# Nanobody mutants against an Acidianus tRNA intron endonuclease domain

The target was a tRNA intron endonuclease catalytic domain-containing protein from Acidianus.

Target sequence: MTETKVEELLTKIMSSKISEKDLQELQAIYSNDKNFWNKISVVIDLRLRSKKAKISSKVDNLIYLYDSSGKVIGIVIIYNENEPLKINEIFKFIEIAKSSNVDAYLAIIDKYGDITYYNLSEVSLSKG

Starting nanobody, numbered sequentially along the chain: EVQLVESGGGLVQAGGSLRLSCVASGIFYSGKPKAWYRQPPGNERDWVATIFYRFTLYADSVKGRFTVSRDNAKNTLYLQMNSLEPEDTATYYCWDYSNKIWGQGTLVTVSS

In silico complex, binder last:
Amino acid sequence: MTETKVEELLTKIMSSKISEKDLQELQAIYSNDKNFWNKISVVIDLRLRSKKAKISSKVDNLIYLYDSSGKVIGIVIIYNENEPLKINEIFKFIEIAKSSNVDAYLAIIDKYGDITYYNLSEVSLSKG
Amino acid sequence: EVQLVESGGGLVQAGGSLRLSCVASGIFYSGKPKAWYRQPPGNERDWVATIFYRFTLYADSVKGRFTVSRDNAKNTLYLQMNSLEPEDTATYYCWDYSNKIWGQGTLVTVSS
């Protein structure tokens, strides 16, 4: 139910049909998630880049990347520029990606709203 | 503890233009939405415009006449108001969705 509502609202945002009431509803649903607006921004940015990206269910609460067949091929963790990197969190994130045989990406949102993506899996593969 | 301070209000004749500013004490991140609201005398606050990431949203009553924008380097939100009508008379407030705070307001009076 919540996933269907989020997809509905994302569609409205991308087509410029979202109302302020829709934004308030979205804010109320995710009132305890300080990263929610960052997740929305990253999903929209990825979709504008022609990637198949979704916010996970409430339980998983991750950004997933999919291929054309619907298979999960990557997961994304998000930090704001100037936000301290939590190295233990990033290592755990990379371990989850490796155990799931998917790529790990780090998205950094700068103060202007530009998003830079780093492929965290690529570093270990370069020694390969 | 983000604080928002609006400015730029005043008296203007119908058909005129005015630009409002809202300066924040904290850093603006474009991924976190900000809005303008207005409160006509004796009425409730009405939504005017929202800016979020690359998107701007407008109430039907102001669409085509008002433009919301931001300057993140100056921590400032703007509202450009053109073709002003007496019905636009109100105290204008900026709103921060993330911190759930209002500014103090700036009064706009549009005379006929």
């Amino acid at each position: 139910m919540t996933e269907t509502k989020v997809e509905e609202l994302l569609t409205k945002i991308m087509s410029s049909k979202i109302s302020e009431k829709d934004l308030q509803e979205l804010q109320a649903i995710y009132s305890n998630d300080k990263n929610f607006w960052n997740k929305i921004s990253v999903v929209i940015d990825l979709r504008l880049r022609s990637k198949k990206a979704k916010i996970s269910s409430k339980v998983d609460n991750l950004i997933y990347l999919y291929d054309s067949s619907g298979k999960v091929i990557g997961i994304v963790i998000i930090y704001n520029e100037n936000e301290p990197l939590k190295i233990n969190e990033i290592f755990k994130f990379i371990e989850i990606a490796k155990s799931s045989n998917v790529d790990a990406y780090l998205a950094i949102i700068d103060k202007y709203g530009d998003i830079t993506y780093y492929n965290l899996s690529e570093v270990s593969l370069s020694k390969g | 503890e983000v604080q928002l301070v609006e400015s730029g209000g005043g008296l203007v004749q119908a058909g005129g233009s005015l630009r409002l500013s809202c300066v924040a004490s904290g850093i603006f991140y474009s991924g976190k939405p900000k809005a303008w609201y207005r409160q006509p005398p004796g009425n409730e606050r009405d939504w005017v415009a929202t800016i979020f990431y690359r998107f701007t949203l407008y109430a039907d009553s102001v669409k085509g006449r008002f433009t919301v924008s931001r300057d993140n380097a100056k921590n400032t939100l703007y509202l450009q108001m053109n073709s002003l009508e007496p019905e636009d008379t109100a105290t204008y407030y900026c709103w921060d969705y993330s911190n759930k705070i209002w500014g103090q307001g700036t009064l706009v009076t549009v005379s006929s």

All structures and binding outcomes here were computed, and none was tested experimentally.

## 1. Tyr29Lys + Ser30His + Gly31Asn + Thr50Glu

Next to the starting design, this mutant was predicted to bind far worse. Originally, binder Tyr29 rested against target Asn80, Ser30 hydrogen-bonded to the backbone of target Tyr112 and Gly113, Gly31 grazed target Trp37 and Ser41, and Thr50 met target Leu23. The mutant could not be placed reliably, though a charge beside that leucine may have been costly. The start remained the working design.

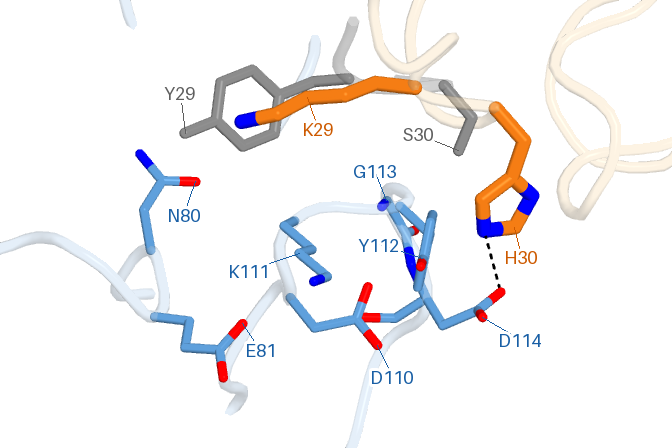
Ser30His and Tyr29Lys near target Asn80, Tyr112 and Gly113, with old side chains gray, new ones orange and target residues blue. The close-ups each come from a single predicted structure, whose polar contacts are dashed; the description keeps to bonds found in a majority of the models.

## 2. Tyr29Ser + Gly31Val + Tyr53His + Tyr97Leu

The computed outcome was a tighter binder, which became the working design. In CDR1, Val31 sat against target Trp37 and Ser41, and in CDR3, Leu97 lay along target Leu23, Gln24 and Gln27. The old residues had only skimmed these surfaces, so better nonpolar packing plausibly helped. Contacts were also surrendered: Ser29 left target Asn80, and His53 kept target Ser41 but lost the tyrosine's contacts with Ile44, Asp45 and Ile115.

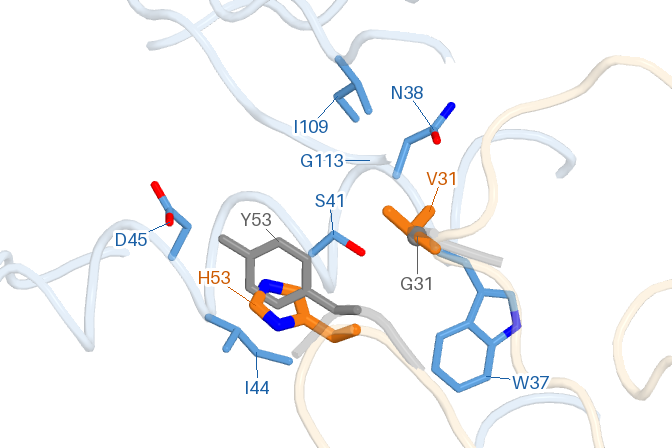
Tyr53His and Gly31Val beside target Trp37, Ser41, Ile44 and Asp45.

## 3. Phe28Val + Leu57Ile

Predicted binding moved neither up nor down, and the working design stood. Binder residue 28 only brushed target Lys111 in either form. In CDR2, Ile57 preserved the leucine's contacts with target Ile18 and Ser19 and added Glu20, as might be expected of a conservative exchange.

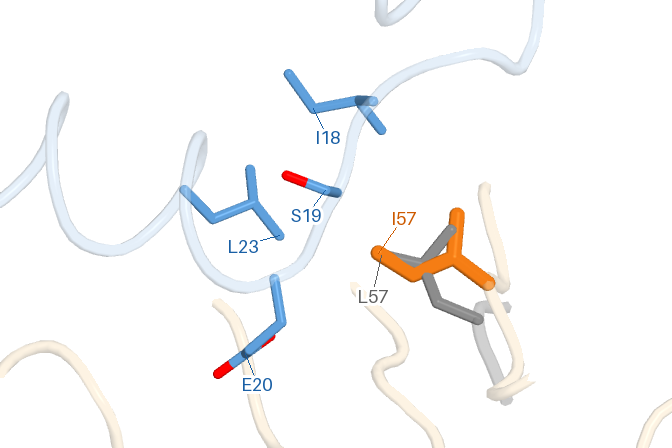
Leu57Ile beside target Ile18, Ser19 and Glu20.

## 4. Leu97Phe + Ser98Phe

These mutations left a weaker binder in the prediction and were dropped. Phe97 reached target Glu20 and made a backbone hydrogen bond to Gln27, but lost the leucine's packing against Leu23 and Gln27. Phe98, like the serine, made only glancing contact, so its ring probably buried little surface.

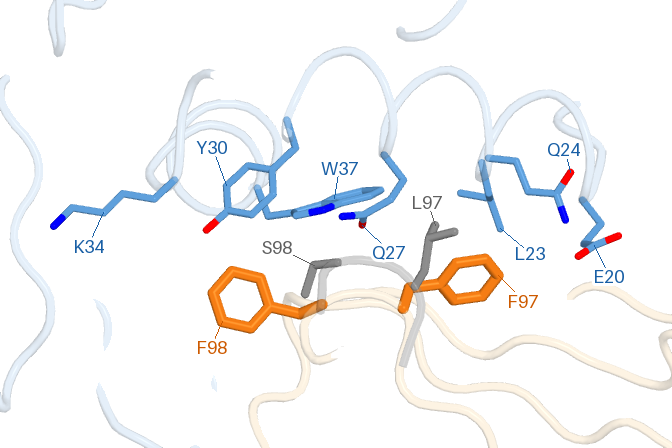
Leu97Phe and Ser98Phe near target Glu20, Leu23, Gln27 and Trp37.

## 5. Thr50Ile + Leu97Tyr

The mutant was expected to hold the target more loosely than the working design and was not kept. Ile50 touched target Glu20 and Leu23 but, lacking a hydroxyl, gave up the threonine's hydrogen bond to Glu20. Tyr97 packed against and backbone-bonded to target Gln27 while losing Leu23 and Gln24. The framework's Tyr37 also lost its bond to target Gln24. Either mutation could have been responsible.

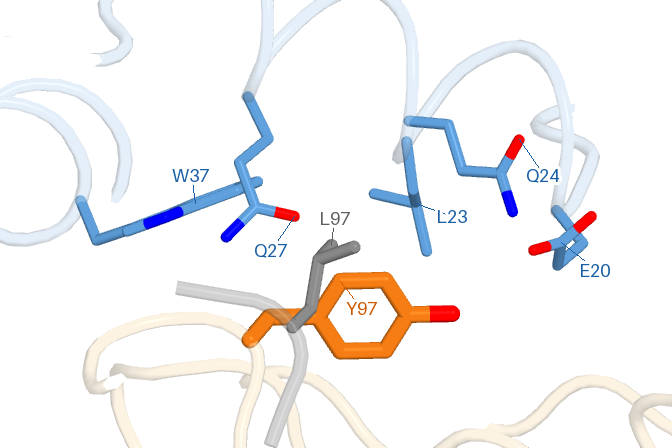
Leu97Tyr near target Leu23, Gln24 and Gln27.

## 6. Pro33Ala + Ala35His

Compared with the working design, this mutant was modelled as binding far worse and was discarded. Binder Pro33 had leaned on target Trp37, while Ala35 lay just within reach of target Glu20. No dependable complex emerged. Removing proline may have cost both ring packing and loop rigidity, or histidine may have crowded the alanine's site.

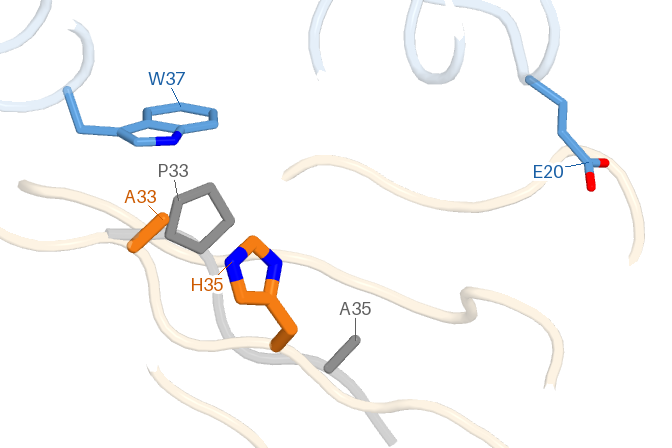
Pro33Ala and Ala35His with target Glu20 and Trp37.

## 7. Ser29Arg + Thr50Lys + Arg54Phe + Leu57Gln

The prediction was a far looser binder, so nothing was carried forward. Previously, Ser29 grazed target Lys111, Thr50 bonded to target Glu20, Arg54 lay against target Leu48, and Leu57 covered target Ile18 and Ser19. The new contacts were unresolved. Putting arginine near a lysine, or polar glutamine against an isoleucine, could have contributed.

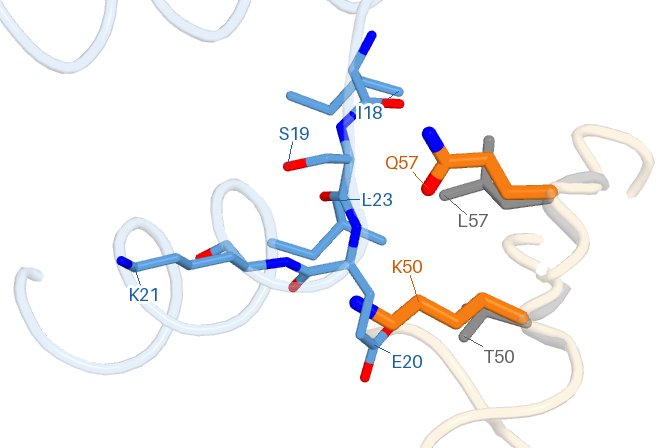
Thr50Lys and Leu57Gln near target Ile18, Ser19 and Glu20, with the mutant laid onto the earlier design's pose.

## 8. Ser30Gly + Phe52Ile + Phe55Val + Leu57Val

Computed binding rose sharply, making this the working design. The binder shifted on the target. Ile52 met target Trp37 and Ile44, where the phenylalanine had touched Ile13, Ile18 and Leu23. Val55 retained target Ile13 and Ile44 and added Met14 and Leu48, while Val57 kept target Ile18.

Smaller branched side chains may have let CDR2 settle better into this hydrophobic helical surface, although no mutation was tested alone. The gain came despite lost hydrogen bonds, including those from binder Ser30 to target Tyr112 and from binder Thr50 to target Glu20.

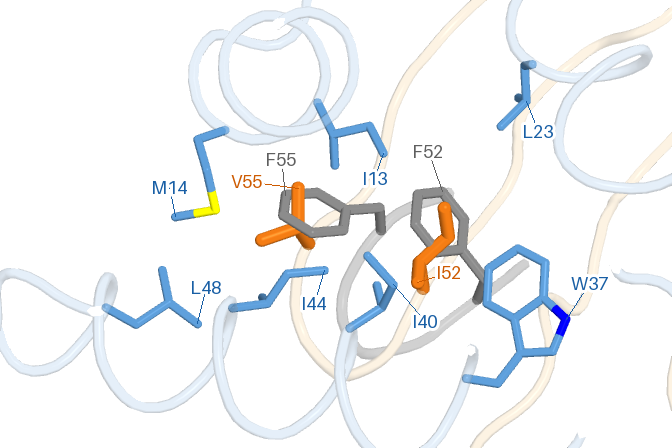
Phe52Ile and Phe55Val among target Ile13, Met14, Trp37, Ile44 and Leu48.

## 9. Phe28Ala + Thr50Tyr + Ile52Leu + Lys100His

This combination made a much weaker predicted binder and was set aside. Ala28 lost a marginal contact with target Lys111, Tyr50 still met target Leu23, and Leu52 added target Ile40 to the isoleucine's contacts. His100 bonded to target Gln27 in place of Asn32. These local changes hardly explained the drop, but the binder also shifted, losing contacts from its Val31 to target Trp37 and its Lys32 to target Ser31.

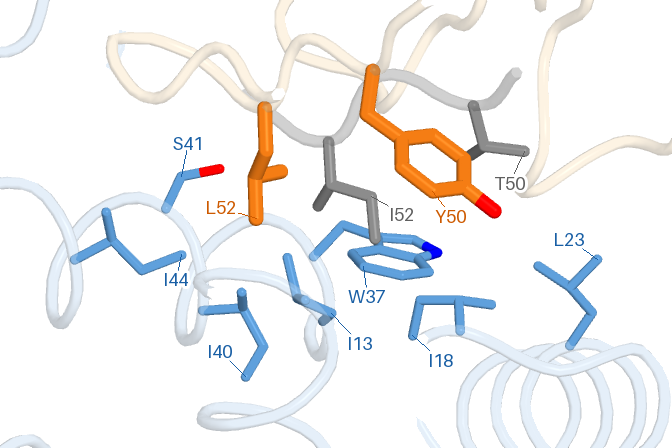
Ile52Leu and Thr50Tyr near target Leu23, Trp37, Ile40 and Ile44.

## 10. Val31Pro + Lys32Arg + Ile52His + His53Asn

The modelled hold on the target was far looser, and the working design stayed. There, Val31, Lys32 and Ile52 all touched target Trp37, and His53 had come to span target Ser41, Ile44 and Ile115 while hydrogen-bonding to Asp45. The mutant had no trustworthy placement. Proline may have disrupted residue 31's backbone bond to target Ser41, and polar His52 probably suited its hydrophobic site poorly.

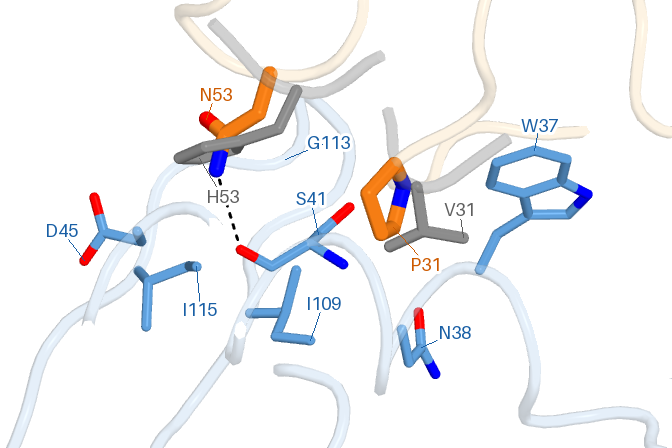
His53Asn and Val31Pro near target Trp37, Ser41, Asp45 and Ile115.

## 11. Gly30Asp + Val31Ser + Lys32Val + Ile52Trp

Against the working design, this mutant was predicted to bind far worse and was rejected. Gly30 had skirted the target's Lys111–Gly113 turn, and the other mutations again changed side chains around target Trp37. With no reliable structure, the cause remained open. Serine offered less nonpolar surface than Val31, and tryptophan may have overfilled the space at binder position 52.

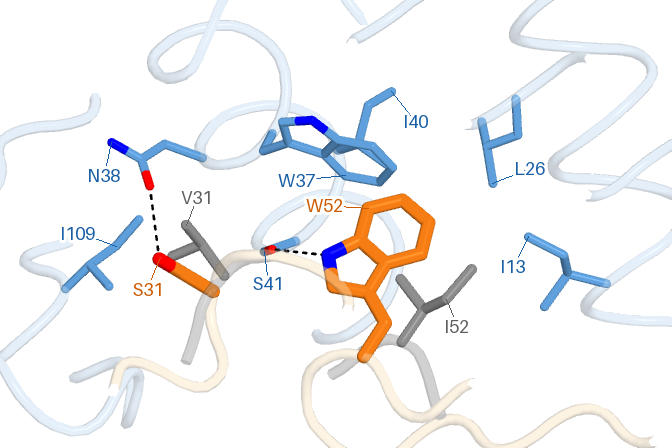
Ile52Trp and Val31Ser around target Trp37, Ile40, Ser41 and Ile109.

## 12. Lys32His + Ile52Asp + Thr56Phe + Lys100Glu

The calculation indicated a far looser binder, which went no further. Before mutation, Lys32 bonded to the backbone of target Ser31, Thr56 used its own backbone to bond to target Ser16, and Lys100 bonded to target Asn32. The mutant's position was uncertain. Asp52 was a likely liability, since burying a carboxylate between target Trp37 and Ile44 would be costly.

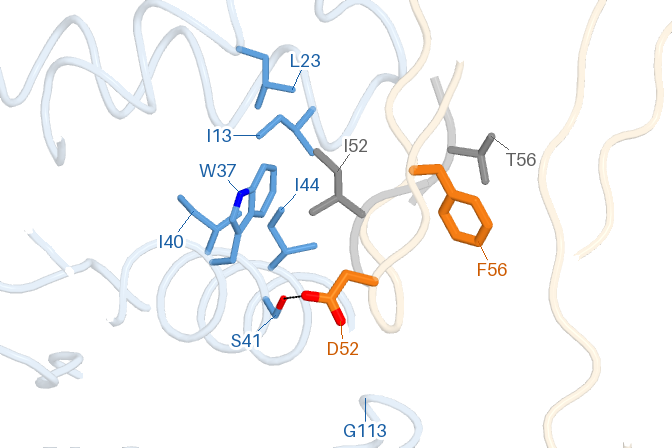
Ile52Asp and Thr56Phe with target Ile13, Trp37, Ile40 and Ile44.

## 13. Gly30Leu + His53Tyr

Modelled binding stayed about level, and the working design was retained. Leu30 went beyond glycine's light touch, bonding backbone to backbone with target Tyr112 and packing against Gly113 and Asp114. Tyr53 preserved the histidine's contacts, including the bond to target Asp45, and added Leu48. Binder Val31 and Lys32, however, both left target Trp37, which may have cancelled the gains.

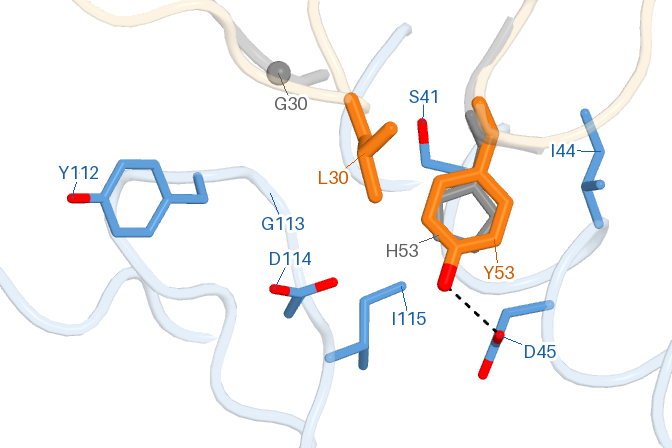
His53Tyr and Gly30Leu near target Asp45, Tyr112, Gly113 and Asp114.

## 14. Val31Ala + Leu97Tyr

This pair left the binder weaker by prediction and was not adopted. Ala31 kept the backbone bond to target Ser41 but lost valine's packing against Trp37 and Ile109, suggesting that a methyl group was too short. Tyr97 still touched target Gln27 and Trp37 and gained a backbone bond to Gln27, but lost Ser31. Binder Lys32 also left target Trp37.

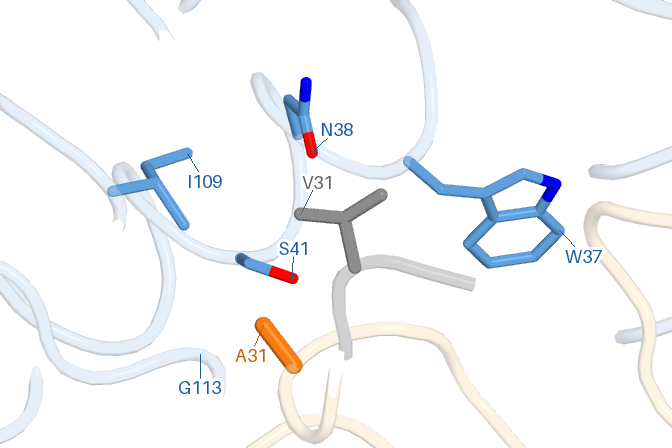
Val31Ala beside target Trp37, Ser41 and Ile109.

## 15. His53Asn + Thr56Gln + Val57Phe + Leu97Tyr

The mutant was expected to grip far more loosely than the working design and was dropped. Asn53 bonded to the backbone of target Gly113 but lost histidine's broad packing and its bond to Asp45, plausibly the main cost. Gln56 no longer bonded to target Ser16. Phe57 added target Ile13, while Tyr97 exchanged target Ser31 and Trp37 for Leu23 and a backbone bond to Gln27.

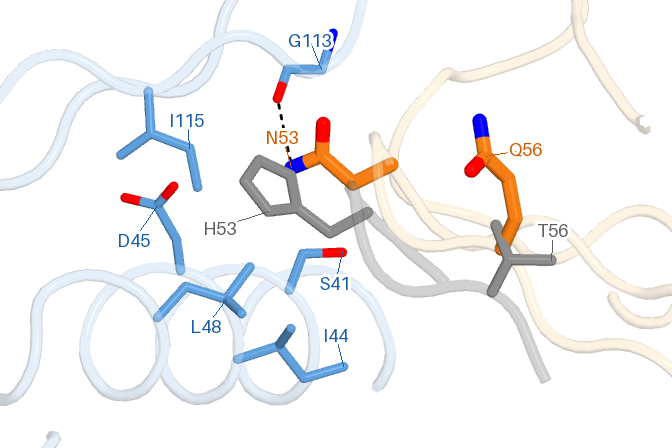
His53Asn and Thr56Gln with target Ser41, Asp45, Gly113 and Ile115.

## 16. Gly30Asn + Pro33Ile

Relative to the working design, this mutant was computed to bind far worse and was not kept. Asn30 only brushed target Tyr112. Ile33 kept target Trp37 but lost proline's contact with Gln27. Nearby, binder Ile27, Val31 and Lys32 lost contacts with target Lys111, Ile109 and Ser31, respectively, hinting that CDR1 had lost a shape that proline helped maintain.

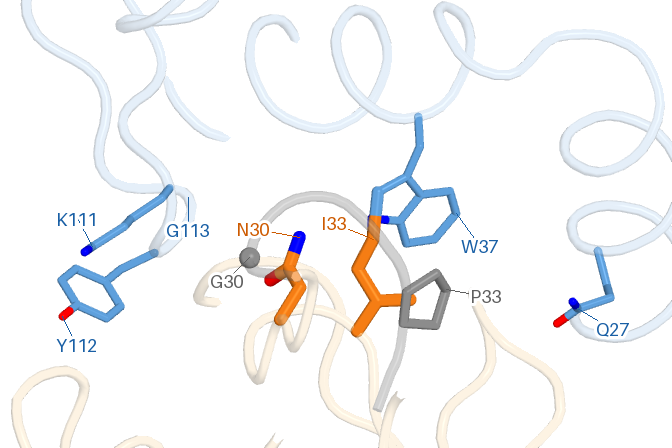
Gly30Asn and Pro33Ile near target Gln27, Trp37 and Tyr112.

## 17. Phe28Ile + Lys32Tyr

The predicted result was a tighter binder, and it became the working design. Ile28 only grazed target Lys111, as phenylalanine had. Tyr32 kept target Trp37, added packing against Lys34, and bonded to the backbone of Lys34 instead of Ser31. Binder Val31 also gained target Lys34. A ring able to both pack and hydrogen-bond was the likelier source of the gain, though the mutations were not separated.

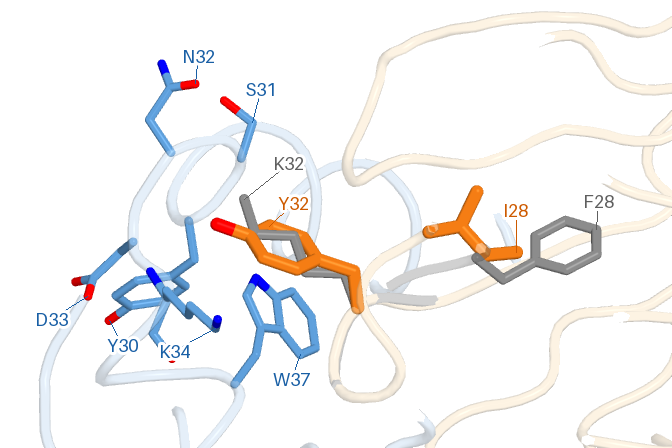
Lys32Tyr and Phe28Ile with target Ser31, Lys34 and Trp37.

## The final design and what the target favors

The best design combined mutants 2, 8 and 17. It had a confidently modelled interface and was predicted to bind far better than the start.

Final sequence: EVQLVESGGGLVQAGGSLRLSCVASGIISGVYPKAWYRQPPGNERDWVATIIHRVTVYADSVKGRFTVSRDNAKNTLYLQMNSLEPEDTATYYCWDLSNKIWGQGTLVTVSS

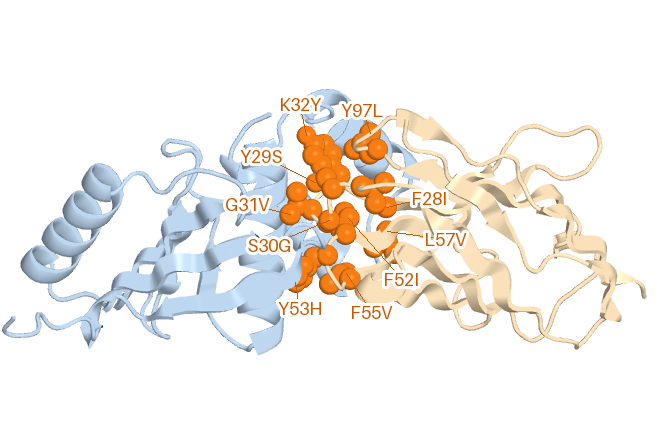
The final complex, with the target pale blue, the binder pale orange and side chains differing from the start as orange spheres.

The predictions favored close packing around target Trp37, supplied by binder Val31, Tyr32, Pro33, Ile52 and Leu97. They also favored compact, branched hydrophobic residues at binder positions 52, 55 and 57, covering target Ile13, Met14, Ile18, Ile44 and Leu48. Position 53 appeared to need a ring that could hydrogen-bond to target Asp45, with histidine and tyrosine both serving.

Polar contacts completed the modelled interface: binder Arg54 formed a salt bridge with target Asp114, Thr56 bonded through its backbone to target Ser16, and Lys100 bonded to target Asn32. Binder position 28 made little contact, and position 30 accommodated glycine or leucine.

The predictions argued against replacing binder Pro33 or Thr50, returning to an aromatic residue at 97, shrinking Val31, using asparagine at 53, or putting polar or very bulky residues at 52. Every mutation was tested alongside others, so these preferences remain inferences.